The starting design was a 64-residue helical minibinder for which modelling found no reliable placement on its target, a bacterial YCII-related domain-containing protein. All complexes were predicted, and effects on binding were computed from their interfaces rather than measured.

Target sequence: MAQEFMFYIRNSGDAKAALSDDEHLKFIKQCEVYIGQLKSEGKLVAAQPIIREGVVIRKVNNEWTEESIDPTKEVQVGYYHIIADSMSEAVEIAKRNPEFEYVSSASIEIRPVKTKEEQTDFEYPK

Starting binder sequence: SMTEREEVEAVYAYLDANRDPFGDSMIELLKALQAILDGEATLDSLSKEDEISFELFVDYIKAQ

Predicted starting complex, target first:
């Protein structure tokens, strides 16, 4: 029975600084191939790179705070929304990701997705 | 081992069977490979991006 997972791709702020233009192009094309293969296998819902900037807001004592993310630290740089039969399969799909071949600091956090509220049958949009 | 012609044929067949998943970025490679198969071009005529993609697909197919 198919399940859904999120991949959260993270790396450190200097992760790709040493790549030549040719290496960077190769990385981009490998990501395109990875995405296309997952789509052809029926295993991809969506994927996007995420720009290394942003803000975090919190509500503390009924007041809003806002902090910029620190682009020099480990930051999420992409996501994939995946269809797989198990966590084990999701892990194997994640190991195919090109980030691991180009970035030593790379990690992928793999989380099961809740697509429907069982108590109310509400279906979350994609 | 595969000849150069066999590599072009294999990558073309794979991409042709998977047009929708790969989208516009690989349609140009598909067209370029068709021109090669038709005798209208050579692998030397591939753009840098197409050459990279072609080699990735060749490596993928050989690893099967």

Each candidate carried mutations in the binder and was compared with the working design, the best one up to that point.

The first candidate, V11F/S53F/L56A, ranked far higher than the start and became the working design. The binder now had a defined position, with F53 in its third helix against target K29. Nearby, A56 lay against target K26 and K29, and its backbone hydrogen-bonded to target Q30. F11, in the first helix, made no consistent contact. The small alanine may have let the helices approach closely, although this candidate did not separate the three mutations.

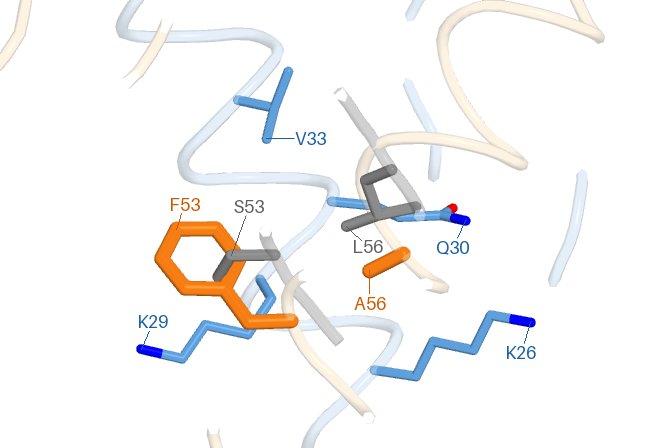
L56A and S53F beside target K26, K29, Q30 and V33, with old side chains in gray, new ones in orange and target residues in blue. Dashes in these pictures mark polar contacts in a single prediction; the discussion ignores those that don't recur across predictions.

Y14R/E55Y/A56L/Y60W lowered predicted affinity sharply, and the binder could no longer be placed reliably. In the working design, Y14 had touched target V33 and hydrogen-bonded to the backbone of target E32, while Y60 lay across target Q30, V33, Y34 and P98. E55 had only grazed target K26. Replacing either tyrosine, or restoring leucine at the close approach, could have disrupted the fit.

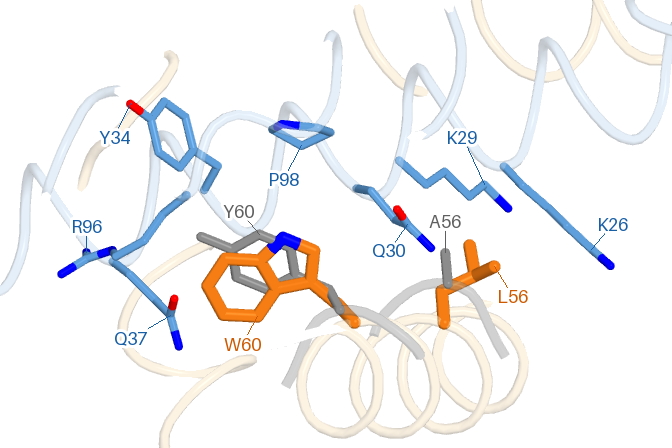
Y60W and A56L with target K26, K29, Q30, Y34, Q37, R96 and P98.

With F22Y/F53Y/A56I, the modelled interaction became much weaker and the binding position was again uncertain. The tyrosines added hydroxyls to rings that had brushed target E32 and rested on target K29, respectively. Isoleucine put a branched side chain where alanine had sat against the target helix, so crowding was a plausible but unproven cause.

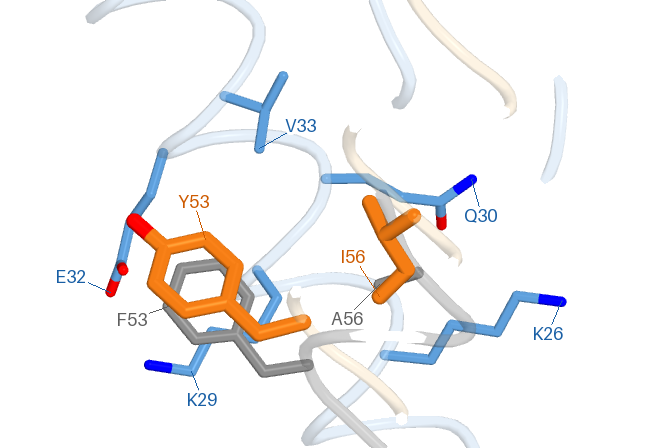
A56I and F53Y with target K26, K29, Q30, E32 and V33.

Y14F/S25Y/I61T was expected to enhance affinity and was carried forward. Without its hydroxyl, binder residue 14 lost the hydrogen bond to the target E32 backbone, but the ring now covered target G36 as well as V33. Glycine leaves a shallow patch on a helix that can suit a nonpolar ring. Y25 made no lasting contact, and T61 only skimmed target Q37, as isoleucine had, leaving Y14F the likeliest contributor, though it was not tested alone.

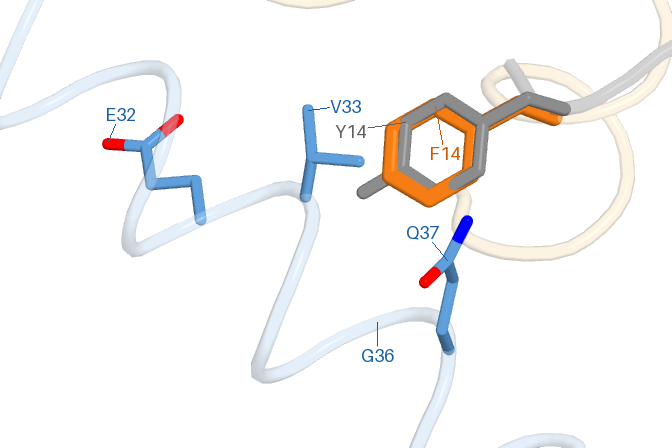
Y14F beside target E32, V33, G36 and Q37.

The candidate F53M/F57Y/Y60D/Q64A ranked far lower and had no dependable placement. Binder Y60 had spanned target Q30, V33, Y34 and P98 and hydrogen-bonded to the backbone of target R96, a role that a short, charged aspartate would probably fill poorly. The other mutations also altered residues facing the target: F53 at K29, F57 at V33 and, marginally, Q64 at Q37 and R96.

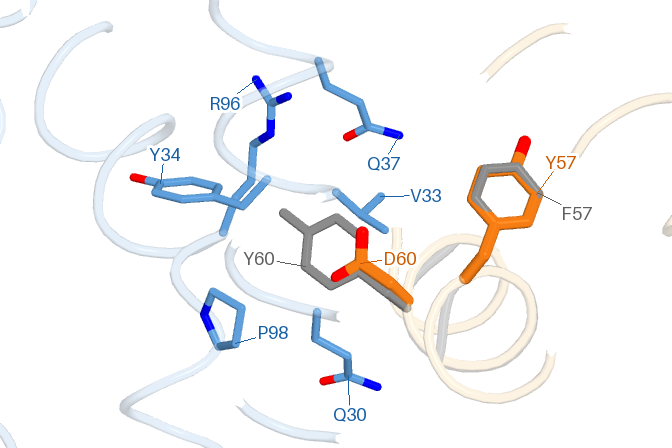
Y60D and F57Y, overlaid on the earlier design's pose, with target Q30, V33, Y34, Q37, R96 and P98.

P21I alone was predicted to strengthen binding and joined the working design. Proline had made no stable contact from the first helix, whereas isoleucine leaned against target K39, and the neighbouring binder F22 settled onto target E32. The hydrocarbon stretches of lysine and glutamate offer surface for nonpolar side chains. Removing proline may also have relaxed the local backbone.

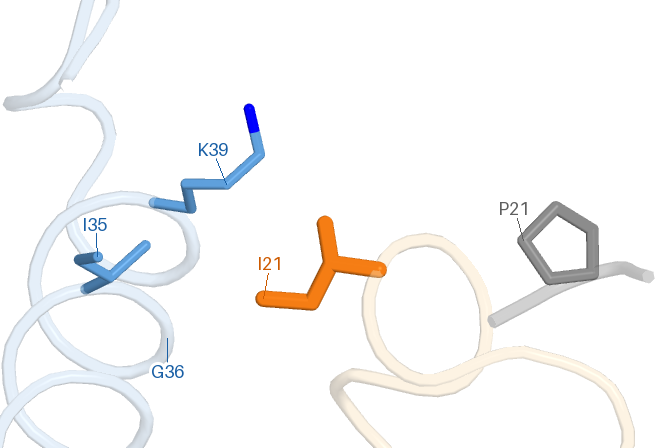
P21I, with the old binder overlaid on the new pose, beside target I35, G36 and K39.

A56T made the modelled interaction much weaker. Threonine still touched target K29 and Q30, but the backbone hydrogen bond to Q30 disappeared. Binder I52 also left target D22, and binder D59 lost its salt bridge to target K26. New salt bridges from binder D20 and E49 to target K39 and K29 did not compensate, suggesting that even a little extra bulk here unseated the third helix.

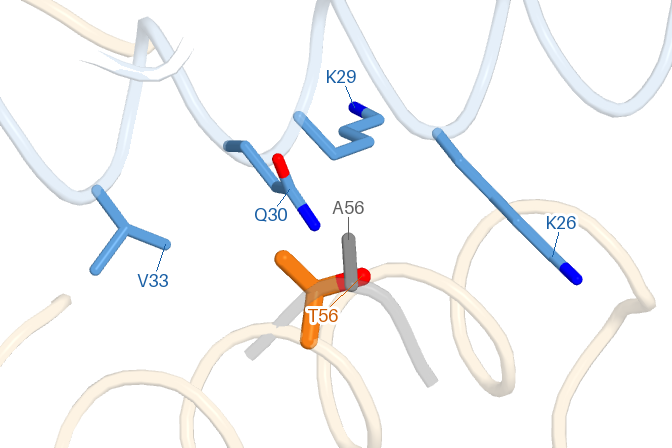
A56T beside target K26, K29, Q30 and V33.

After F53L, predicted affinity was far lower. Leucine met target K29 as phenylalanine had, but the third helix lost its contacts from E49 to target L25 and from I52 to target D22, along with the A56 hydrogen bond to target Q30. Although other contacts formed, the branched side chain appeared to seat the helix less favorably than the flat ring.

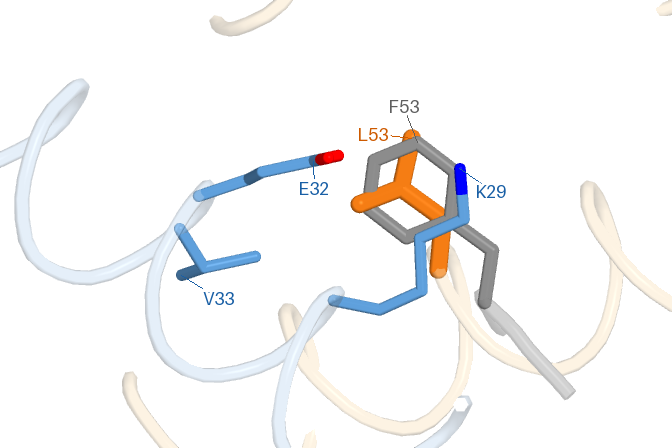
F53L beside target K29, E32 and V33.

E7Q/Q34R/K48S left the ranking essentially unchanged and was not adopted. Binder positions 7 and 34 had no persistent contact before or after mutation. K48S removed a salt bridge to target D22, while one appeared between binder D20 and target K39, so the K48 pairing seemed dispensable or replaceable.

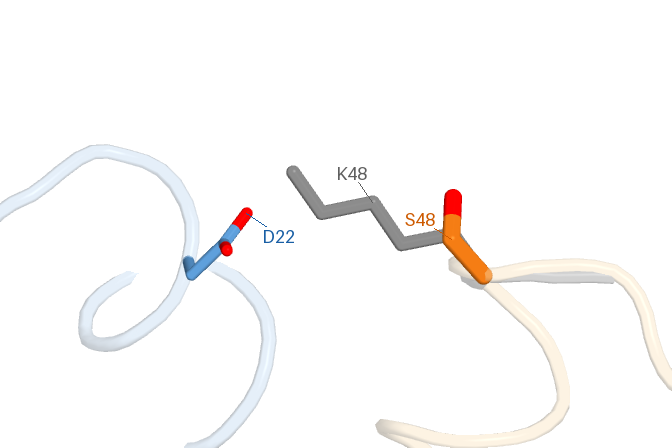
K48S beside target D22.

E7Q/M26G/K48S/F57Y gave higher predicted affinity, and all four mutations were kept. The same exchange of salt bridges occurred, Y57 rested on target V33 as phenylalanine had, and binder Q7 and G26 stayed off the target. Comparison with the preceding candidate pointed to M26G or F57Y, or to the absence of Q34R, but the contacts did not explain the gain.

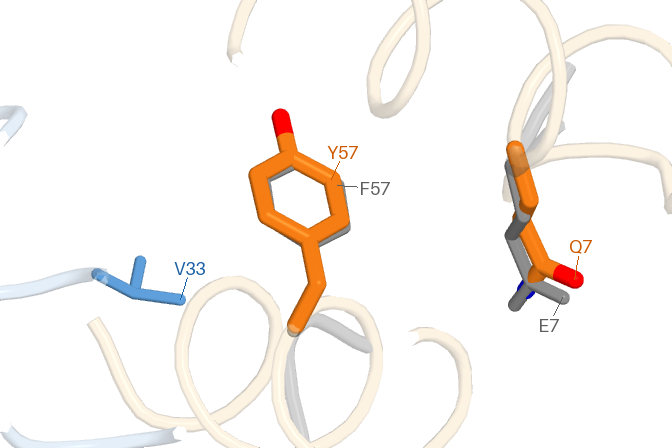
F57Y and E7Q, shown with target V33.

F14Y/A17G/F22M/D59N was expected to reduce affinity greatly. Neutral N59 lost the salt bridge to target K26, and M22 lost the contact with target E32. Y14 regained its hydrogen bond to the target E32 backbone but slipped off target V33, while G17 remained at the margin of the interface. The lost charge pairing and nonpolar contacts may both have mattered.

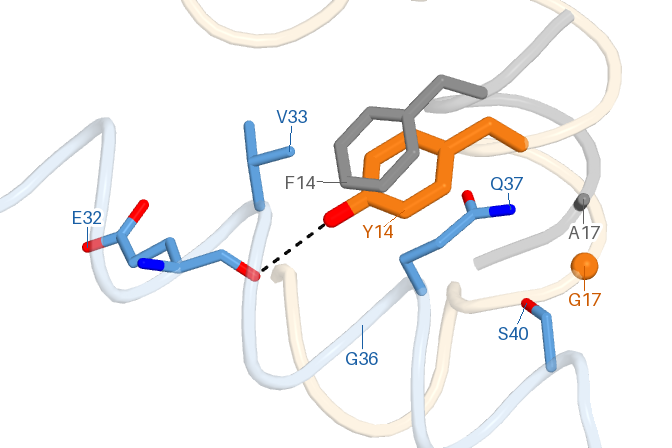
F14Y and A17G with target E32, V33, G36, Q37 and S40.

The combination F53L/D59R/Y60Q ranked far below the working design. R59 paired with target E101 in place of K26. Q60 hydrogen-bonded to target Q30 and still touched V33 and Y34, but no longer reached target P98 or the R96 backbone. Because F53L had been very unfavorable alone, the cost of the other two mutations could not be established.

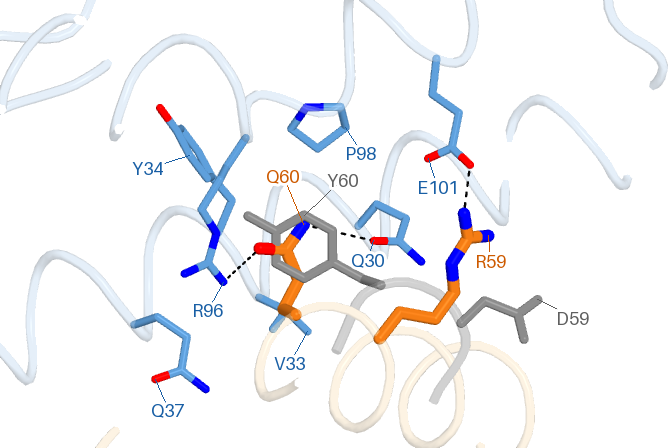
Y60Q and D59R with target Q30, V33, Y34, Q37, R96, P98 and E101.

The reversion F53S left predicted affinity about the same, and the working design retained phenylalanine. Serine kept the contact with target K29 and added a hydrogen bond to it, while the bond from binder A56 to target Q30 survived. An aromatic ring was therefore not required here, which indirectly favored L56A as the source of the first candidate's gain.

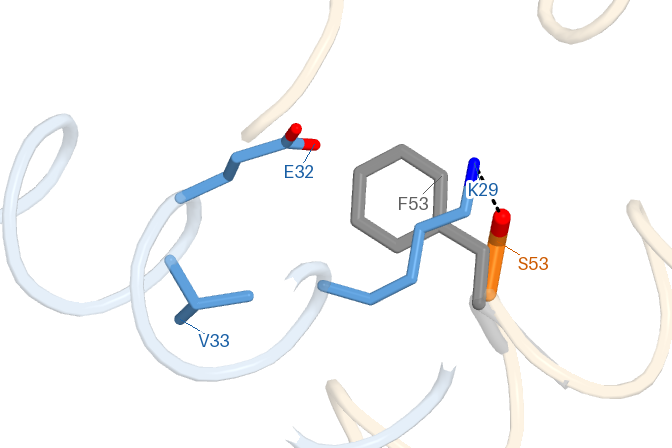
F53S beside target K29, E32 and V33.

Y25S/A35R/D44E/A56F was predicted to weaken binding substantially. The first three positions had little or no contact with the target. F56 touched target K26, K29 and Q30 but lost the backbone hydrogen bond, while binder I52 and F14 parted from target D22 and V33, respectively. As with threonine, added bulk at position 56 probably disturbed the surrounding fit.

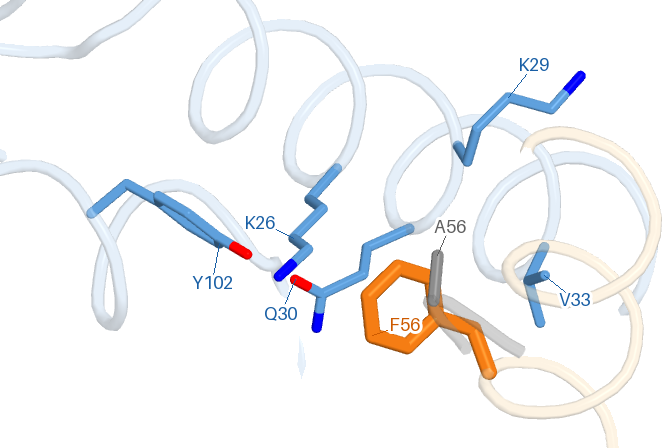
A56F beside target K26, K29, Q30, V33 and Y102.

With I21E/F53M/E55A, the candidate ranked much lower. The binder shifted on the target, and although E21 formed a salt bridge to target K39, binder D20 lost its own. M53 stayed on target K29, and A55 gave up only a glancing contact with target K26. Loss of the A56 hydrogen bond to target Q30 echoed F53L, hinting that methionine caused a similar problem.

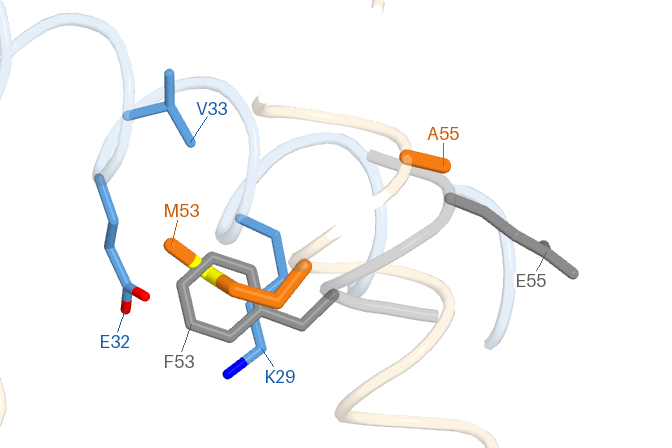
F53M and E55A with target K29, E32 and V33.

F14W weakened the modelled interaction. Tryptophan kept the contacts with target V33 and G36 and extended to E32, so lost contacts did not account for the decline. The larger ring may simply have matched this shallow patch less well.

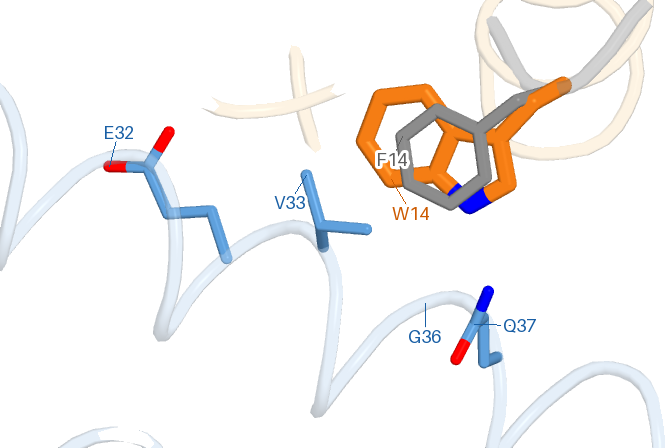
F14W beside target E32, V33, G36 and Q37.

For F14G/I52V/F53Y, predicted affinity fell steeply. Glycine removed the ring covering target V33 and G36, and the shorter V52 kept target L25 and K26 but fell short of D22. Y53 remained against target K29. New hydrogen bonds from binder N18 to target G36 and S40 apparently could not replace the lost side-chain contacts.

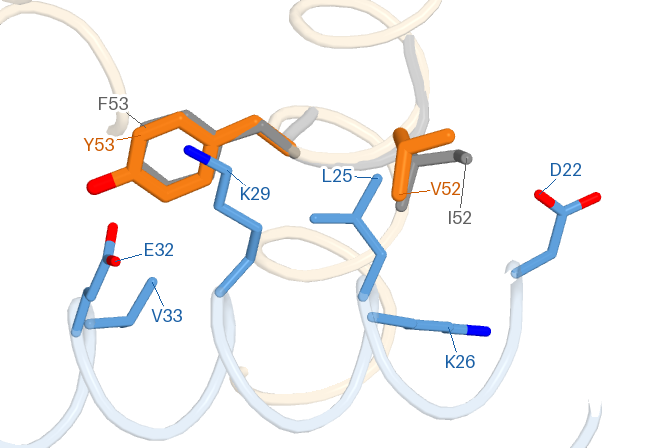
I52V and F53Y with target D22, L25, K26, K29, E32 and V33.

A56E was expected to reduce affinity by a wide margin. Glutamate touched target K29 and Q30 and hydrogen-bonded to Q30, but the bond from the binder backbone was gone. Binder D59 lost its salt bridge to target K26, and binder I52 left target D22. Despite the nearby target lysines, size seemed to matter more here than complementary charge.

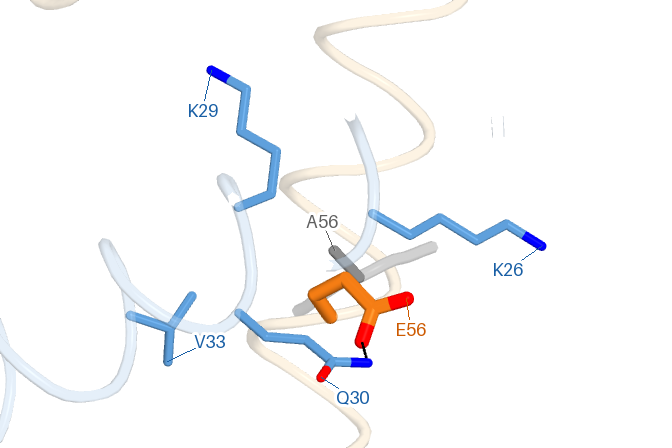
A56E beside target K26, K29, Q30 and V33.

The best design overall carried E7Q/V11F/Y14F/P21I/S25Y/M26G/K48S/S53F/L56A/F57Y/I61T. It ranked far higher than the start, and its interface was predicted with confidence.

Final binder sequence: SMTEREQVEAFYAFLDANRDIFGDYGIELLKALQAILDGEATLDSLSSEDEIFFEAYVDYTKAQ

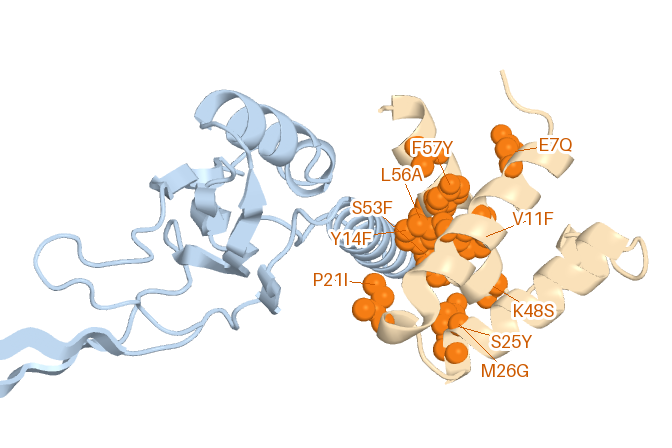
The final complex, with the target in pale blue, the binder in pale orange and side chains that differ from the start as orange spheres.

The predictions favored a binder whose third helix lay close along the target helix from D22 to Y34. Alanine suited binder position 56, where the backbone hydrogen-bonded to target Q30, and every candidate with a larger residue there ranked far lower. Around it, nonpolar I52 met target D22, L25 and K26, acidic D59 paired with target K26, and aromatic Y57 covered target V33. Y60 stretched from that target helix to P98 and the R96 backbone. These four binder positions were changed only in combinations, so their individual requirements were less certain. At position 53, facing target K29, phenylalanine and serine served about equally.

On the binder's first helix, the predictions favored phenylalanine at 14 over target V33 and G36, and isoleucine at 21 against target K39, supported by F22 on target E32 and the D20 salt bridge to target K39. They disfavored added bulk at 56, leucine and possibly methionine at 53, and tryptophan at 14, and probably also removal of the ring at 14 or 60. Extra hydrogen bonds and salt bridges did not rescue candidates that lost the close fit between the helices.